The target is a STAS domain-containing protein from Geodermatophilus. Its site is largely helical, with a hydrophobic patch bordered by serines and arginines.

Target sequence: MGGVHRLSAGSEPPSGASRVVHEDAGPVLHLLGDVDGPLVGQLRAEGVDERELVAVHVASVGYIDSAGLSLLVRWAQSAARDGRPAVLRHASPRFREVLDLAGISVLSTLEDDGRA

Starting minibinder, 83 residues: SSSKDFKEFLELLESARGDKEAQEELLSKVDEAIEKIENEGKDATIEFNFKGKRYRFVFKAAKAKANLLFLDMMRDLLRDALQ

Modelled complex:
């Protein structure tokens, strides 16, 4: 027995993805696919600080659960403390339905800024 | 759960920043509400008095899907605040 039992990961790998795009106004978080506990955990491990985000881009989000929604709420609360808007870009009608279901639709800034 | 409930919860959470005892008590009430709705199929009410204001959140079992999503979000926010 050569001895090292490699521990399996305690959590599933994320099936969603994220990227931070640095714009003139500041960092913008792009979320794609499944926005859930694994993805949120990966964002934290990578050192992404939601308090610094000027916008969150959600055009390609296919699923979001309570962990993902909590990330958005923490971001919005931090922005409010700083007197900044929390701009949510390209929320699909289905994404907005999830926000309504959770009772947090007030967070949605539903402007299409023309970025394609 | 409504936009008013969400705004009131955020107000309560902000008021309780740095108050670990209050946050732990509120988290316990959220856990109890989740259990009532998810495991017992019963309505749940969270009442919380803090700094002279009474907060009351009512969660009907008939709307379990929406209410559990909201309650799970409350729990996640409180757990994050307690870190």
């Amino acid at each position: 027995m050569g001895g090292v039992h490699r521990l399996s990961a305690g959590s599933e790998p994320p099936s969603g993805a994220s990227r931070v795009v640095h714009e003139d106004a500041g960092p913008v978080l792009h979320l794609l696919g499944d926005v859930d506990g694994p993805l949120v955990g990966q964002l934290r491990a990578e050192g992404v600080d939601e308090r610094e985000l000027v916008a969150v881009h959600v055009a390609s989000v296919g699923y979001i659960d309570s962990a993902g929604l909590s990330l958005l709420v923490r971001w919005a609360q931090s922005a409010a403390r700083d007197g900044r808007p929390a701009v949510l870009r390209h929320a699909s009608p289905r994404f907005r339905e999830v926000l309504d279901l959770a009772g947090i639709s007030v967070l949605s800034t539903l402007e299409d800024d023309g970025r394609a | 759960s409504s936009s008013k409930d969400f705004k009131e919860f955020l107000e309560l959470l902000e008021s309780a920043r740095g108050d670990k005892e209050a946050q732990e008590e509120l988290l316990s009430k959220v856990d109890e509400a989740i259990e009532k709705i998810e495991n017992e199929g019963k309505d749940a009410t969270i009442e919380f008095n803090f700094k002279g204001k009474r907060y009351r959140f009512v969660f009907k079992a008939a709307k379990a899907k929406a209410n559990l999503l909201f309650l799970d979000m409350m729990r996640d926010l409180l757990r994050d605040a307690l870190q």

All structures and binding outcomes here come from computation, and none has been measured.

Target residues are always labelled as such, and all others belong to the binder. At the start, helix 1 places Phe6 against target Val73, Gly103, Ile104, Val106 and Leu107, and pairs Glu14 with target Arg81. Helix 3 lays Leu69, Met73 and Leu77 across the site and pairs Asp80 with target Arg44 and Arg74. Each design is built from, and compared with, the incumbent, the best design so far.

## Design 1

Arg17→Gln + Ala66→Thr + Phe70→Met is predicted to be tolerated, with no real change, so the start remains the incumbent. Gln17 removes a positive charge near target Arg81 but also most of the contact, effects that may cancel. Thr66 still rests on target Leu101, and Met70, like the ring it replaces, only grazes target Ala102.

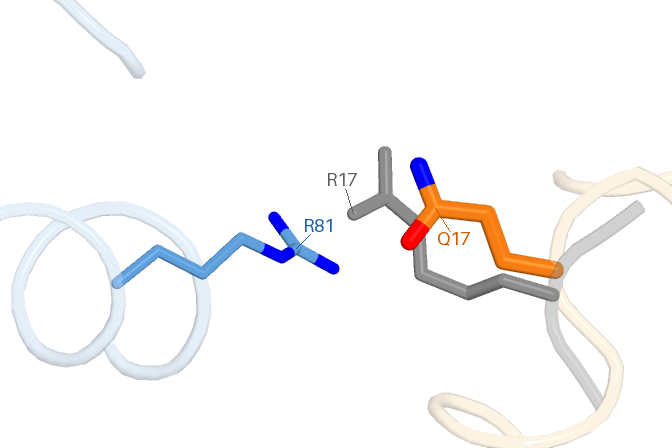
Arg17→Gln beside target Arg81, with the old side chain gray, the new one orange and the target residue blue. Here and below, any dashes link polar atoms that lie close in one sampled model; the description keeps to bonds found in a majority of the models.

## Design 2

Glu14→Arg + Leu69→Phe + Phe70→Pro gives a large predicted loss. No reliable binding arrangement emerges, so only the old contacts offer clues. Arg14 would turn a salt bridge to target Arg81 into repulsion, Phe69 may crowd the space beside target Leu69 and Leu101, and proline probably distorts helix 3.

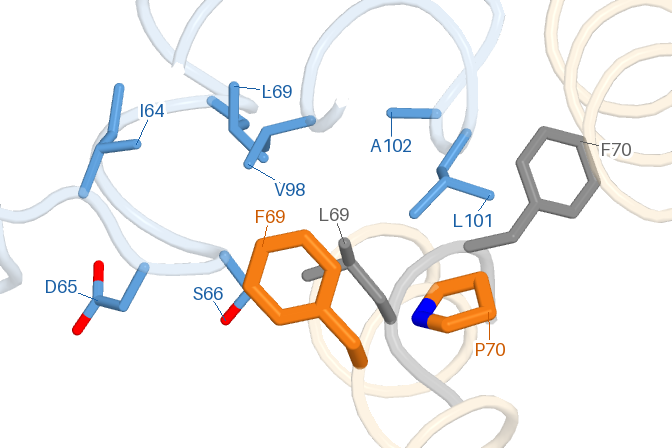
Leu69→Phe + Phe70→Pro with target Ser66, Leu69, Leu101 and Ala102.

## Design 3

Leu10→Ile leaves predicted affinity about level and is not kept. Both isomers lie against target Gln77, and a new hydrogen bond from Glu14 to that residue brings no clear benefit.

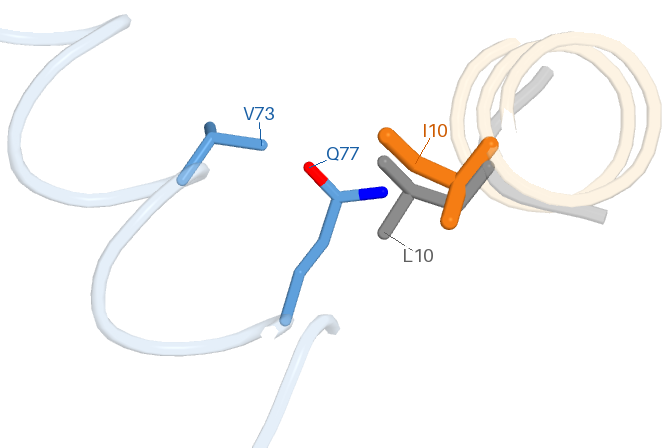
Leu10→Ile with target Val73 and Gln77.

## Design 4

Ser2→Tyr + Lys7→Met + Arg17→Asp + Gln83→Asp is far inferior by the score. Acids might seem suitable where Arg17 meets target Arg81 and Gln83 hydrogen-bonds to target Arg44, and the other two positions hardly touch the target. Yet the binder cannot be placed with confidence, and the old contacts do not explain why.

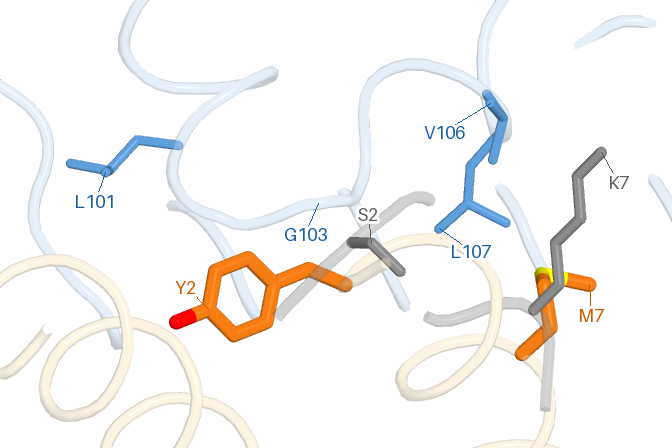
Ser2→Tyr + Lys7→Met with target Leu101, Gly103, Val106 and Leu107.

## Design 5

Phe6→Ile + Lys65→Trp + Met73→Gln is predicted to be severely damaging, leaving no dependable model of the complex. Phe6 and Met73 both cover target Ile104 in the incumbent. Shrinking one and making the other polar may undo that hydrophobic seal, though the bulky Trp65 could also contribute.

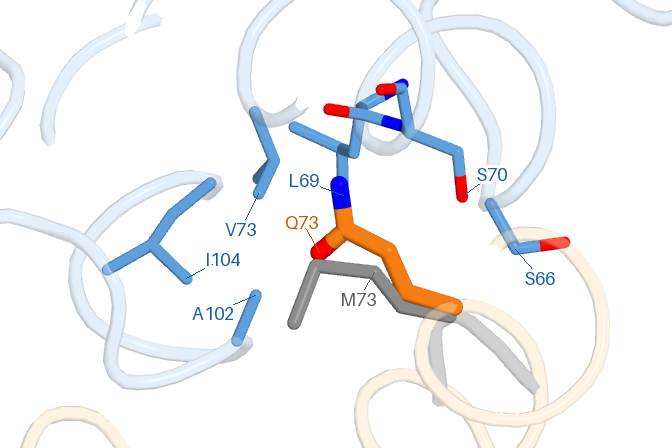
Met73→Gln, overlaid on the incumbent's pose, with target Ser66, Leu69, Ser70 and Ile104.

## Design 6

Ser1→Phe + Ser3→Pro + Asp76→Asn yields a predicted gain and becomes the incumbent. Pro3 settles onto target Gly103, which serine only brushes, and proline often suits the first turn of a helix. Phe1 makes no lasting contact, while Asn76 gives up hydrogen bonds to target Ser66 and the backbone of target Ala67. New packing by Leu10, Phe70 and Met73 may compensate, but no single mutation can be credited.

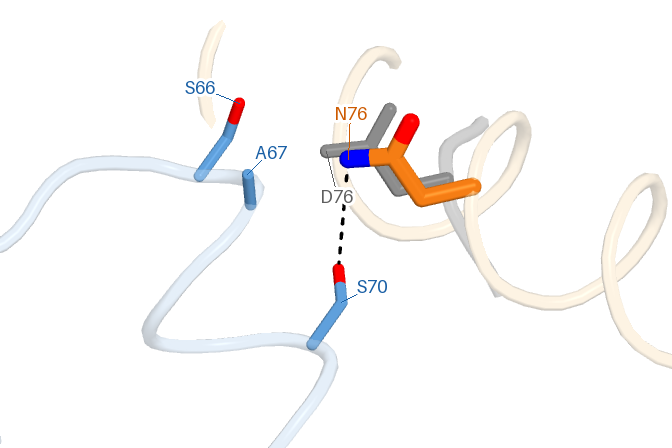
Asp76→Asn with target Ser66, Ala67 and Ser70.

## Design 7

With Lys7→Arg, predicted affinity is higher, and the mutation is carried forward. Lysine leans on target Val106, whereas arginine only skims target Gly103 and Val106. Meanwhile Phe6 regains the contact with target Ile104 that it lost in design 6, so the benefit may be indirect.

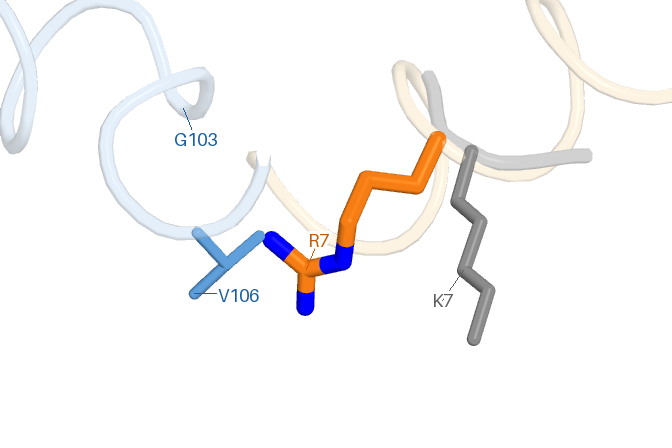
Lys7→Arg with target Gly103 and Val106.

## Design 8

Glu14→Trp + Leu69→Phe + Met73→Phe brings a steep predicted loss, and the binder's position becomes uncertain. Tryptophan cannot keep the salt bridge to target Arg81, and two rigid rings may not fit where leucine and methionine meet target Ser66.

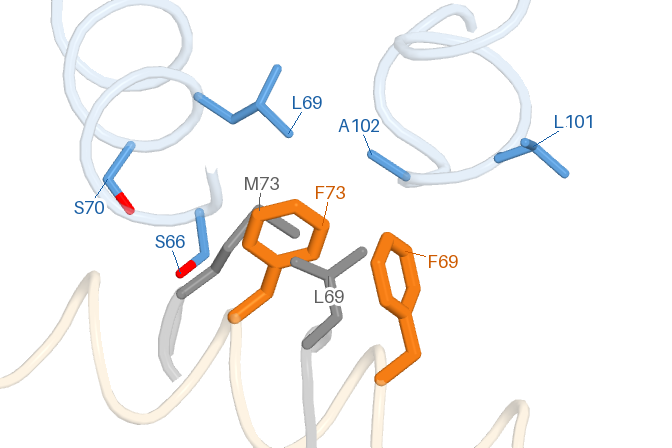
Leu69→Phe + Met73→Phe with target Ser66, Leu69, Ser70, Leu101 and Ala102.

## Design 9

Pro3→Ser + Leu10→Ile + Met73→Leu is much inferior by the score. Position 3 shifts from target Gly103 to target Val106, and Ile10 leaves target Val73 and Leu107 for target Gln77. Positions 69 and 73 both lose their packing against target Ser66. Since Ile10 is neutral in design 3, the other two mutations are likelier causes, although the background differs.

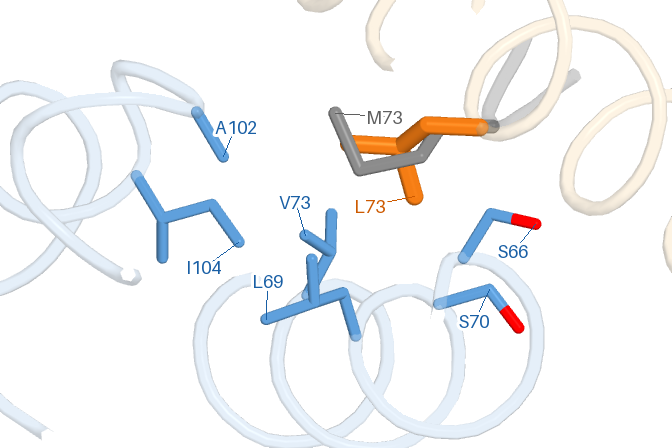
Met73→Leu with target Ser66, Leu69 and Ser70.

## Design 10

For Pro3→Tyr + Arg7→Tyr + Arg17→Asp, predicted affinity is far lower, with no trustworthy placement of the binder. Two large rings may be too much beside target Gly103 and Val106. As in design 4, offering target Arg81 an aspartate does not rescue the combination.

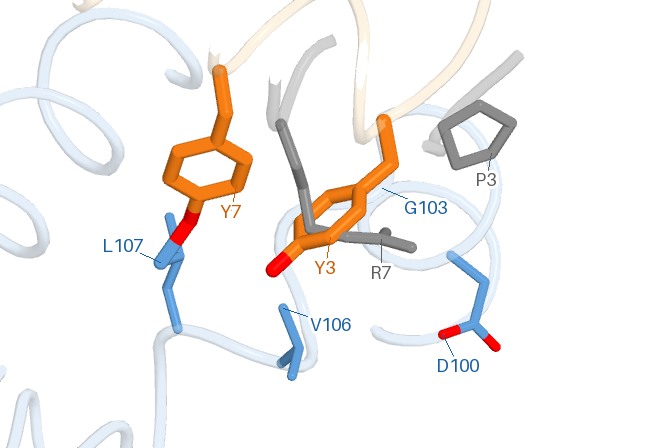
Pro3→Tyr + Arg7→Tyr with target Asp100, Gly103, Val106 and Leu107.

## Design 11

Phe50→Ile + Arg54→His + Phe70→Val is predicted to be highly damaging. The two strand positions have no stable target contact before or after, and Val70 still reaches target Ala102. Although Arg17 stops packing against target Arg81, the contacts explain little. Replacing two phenylalanines with smaller residues may loosen the binder's own fold.

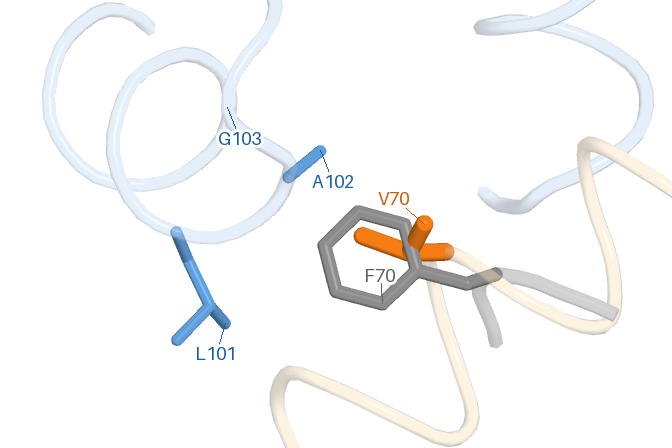
Phe70→Val with target Leu101, Ala102 and Gly103.

## Design 12

Arg17→Lys + Asp72→Thr + Met73→Gln + Asp80→Gly produces a large predicted loss. The binder docks differently, with position 73 moving from target Ser66 and Leu69 to target Val98 and Leu101. Gly80 forfeits the salt bridges to target Arg44 and Arg74, which plausibly help orient helix 3.

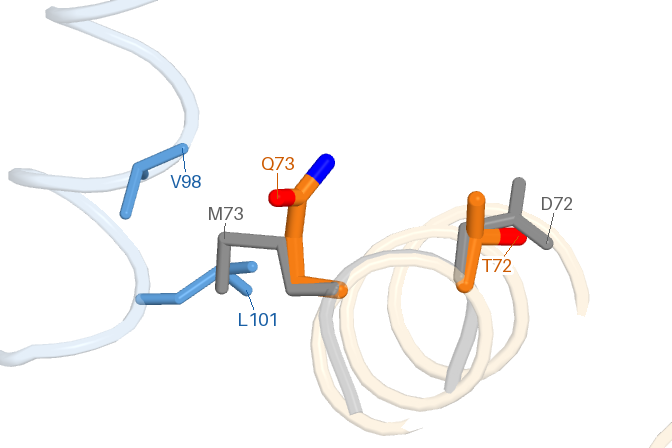
Asp72→Thr + Met73→Gln with target Val98 and Leu101, the old binder overlaid on the new pose.

## Design 13

Phe70→Val + Leu71→Ile + Asn76→Phe lowers predicted affinity sharply. Phe76 presses on target Ser66 and Ala67, which asparagine scarcely reaches, while Val70 keeps target Ala102 and position 71 stays off the interface. Lost contact is therefore no explanation. The β-branched valine and isoleucine may weaken helix 3, or the ring may suit this partly polar spot poorly.

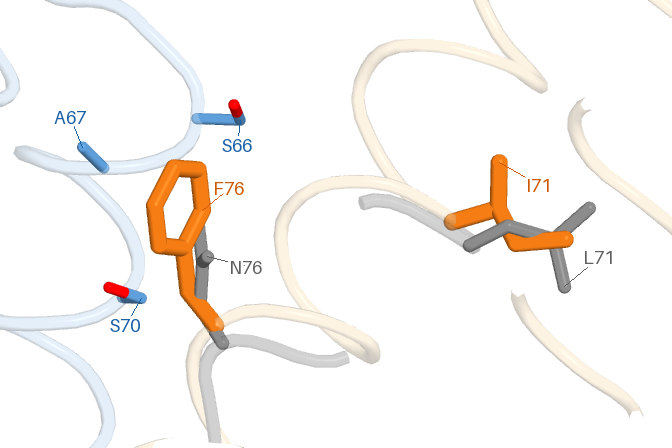
Leu71→Ile + Asn76→Phe with target Ser66, Ala67 and Ser70.

## Design 14

Glu14→Trp + Asp72→Ser + Leu77→Gln + Asp80→Gln is far inferior by the score and yields no credible complex. It removes the acidic partners of target Arg44, Arg74 and Arg81. It also puts a polar amide where leucine covers target Val73, and either change could be costly.

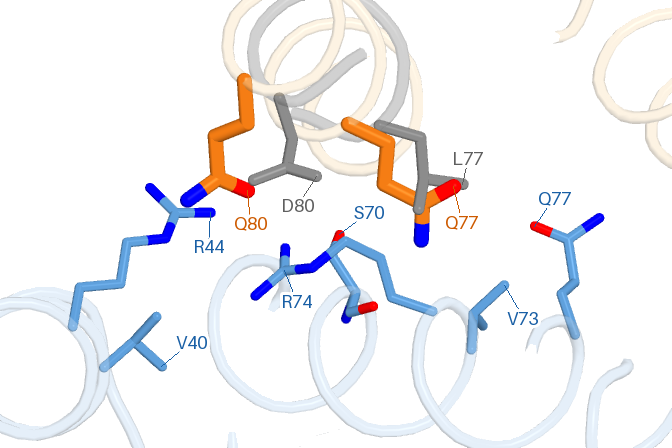
Leu77→Gln + Asp80→Gln, overlaid on the incumbent's pose, with target Arg44, Ser70, Val73 and Arg74.

## Design 15

Phe6→Leu + Arg7→Leu + Asp80→Leu incurs a heavy predicted loss, with the binding mode unresolved. Leu80 avoids the like charge of target Glu50 but cannot pair with target Arg44 and Arg74. Losing the favorable Arg7 and the ring on target Ile104 probably adds to the cost.

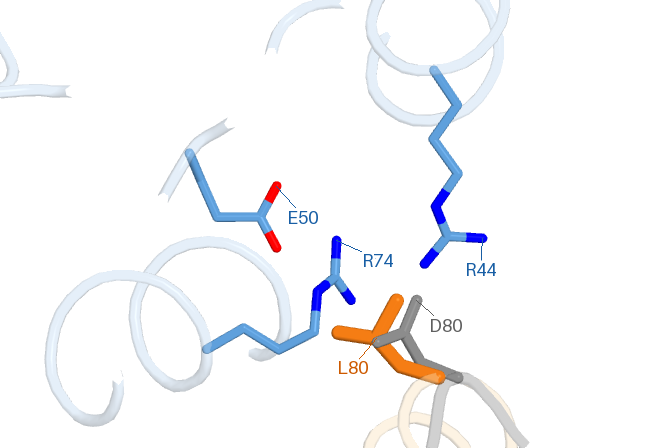
Asp80→Leu, overlaid on the incumbent's pose, with target Arg44, Glu50 and Arg74.

## Design 16

Ile37→Val + Thr45→Ile + Phe48→Tyr + Arg54→His is superior by the score and takes over as incumbent. These positions lie in helix 2 and the strands, with no persistent target contact before or after, and Leu10 even loses target Leu107. The interface does not account for the result, which may reflect better support from the fold.

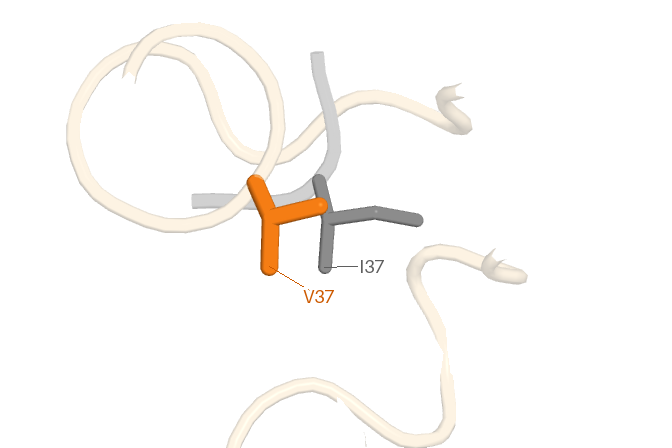
Ile37→Val, with no target residue near enough to draw.

## Design 17

Leu10→Ile + Asp19→Asn + Ser28→Ala + Met73→Val is predicted to be strongly damaging. Val73 still touches target Ser66 and Leu69 but lacks methionine's backbone hydrogen bond to target Ser70. Ile10 trades target Val73 for target Gln77, Phe6 leaves target Ile104, and Arg7 loses the hydrogen bond it makes in the incumbent to the backbone of target Gly103. Positions 19 and 28 remain outside the interface, so a shift of the two binding helices is a plausible cause.

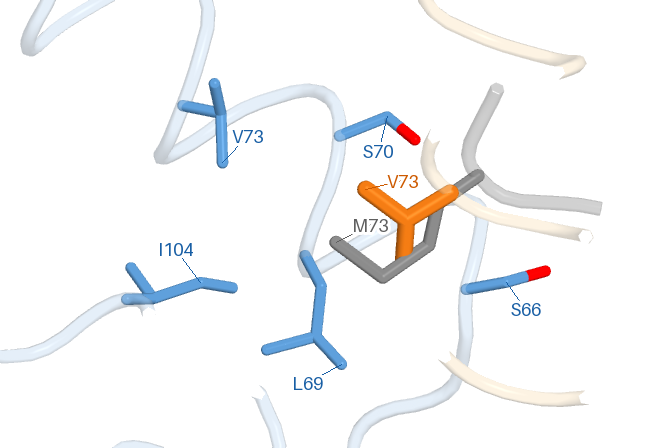
Met73→Val with target Ser66, Leu69, Ser70, Val73 and Ile104.

## Design 18

Leu10→Ile + Phe70→Val + Met73→Val gives a predicted loss. Val70 retains target Ala102, but the hydrogen bonds to target Ser70 and Gly103 again disappear. Ile10 reaches target Leu107 as well as target Gln77, which may help make the loss smaller than in design 17.

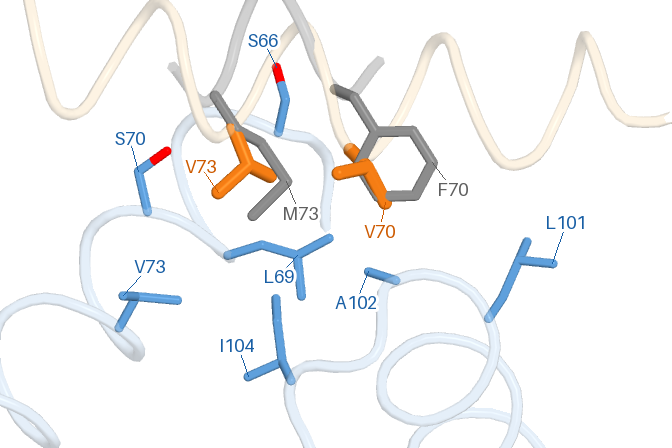
Phe70→Val + Met73→Val with target Ser66, Leu69, Ser70 and Ala102.

## What the target wants

Design 16 is the best overall, with a confidently modelled interface and a large predicted gain over the start. It carries Ser1→Phe + Ser3→Pro + Lys7→Arg + Ile37→Val + Thr45→Ile + Phe48→Tyr + Arg54→His + Asp76→Asn.

Final sequence: FSPKDFREFLELLESARGDKEAQEELLSKVDEAIEKVENEGKDAIIEYNFKGKHYRFVFKAAKAKANLLFLDMMRNLLRDALQ

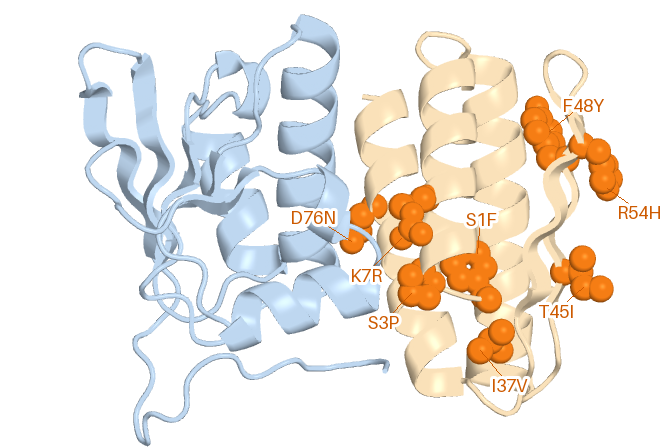
The final complex, with the target pale blue, the binder pale orange and side chains that differ from the start as orange spheres.

The predictions favor a hydrophobic face spread over two helices. Helix 1 sets Pro3, Phe6 and Leu10 against target Gly103, Ile104 and Val73, respectively. Helix 3 supplies aliphatic Leu69 and Leu77, Phe70 on target Ala102, and a flexible, unbranched Met73 against target Ser66 and Leu69. Every design that replaces Met73 fares worse, though always with other mutations present.

Around that face, they favor acids opposite the arginines: Glu14 for target Arg81, and Asp80 for target Arg44 and Arg74, with Gln83 adding a hydrogen bond to target Arg44. Arg7, which ends up hydrogen-bonded to the backbone of target Gly103, is the only gain traced to a single mutation.

The predictions disfavor combinations that remove those acids, put rings at 69 or 73, make 73 or 77 polar, or place valine or proline at 70. Extra contact alone does not ensure a predicted gain, and positions away from the interface can matter too.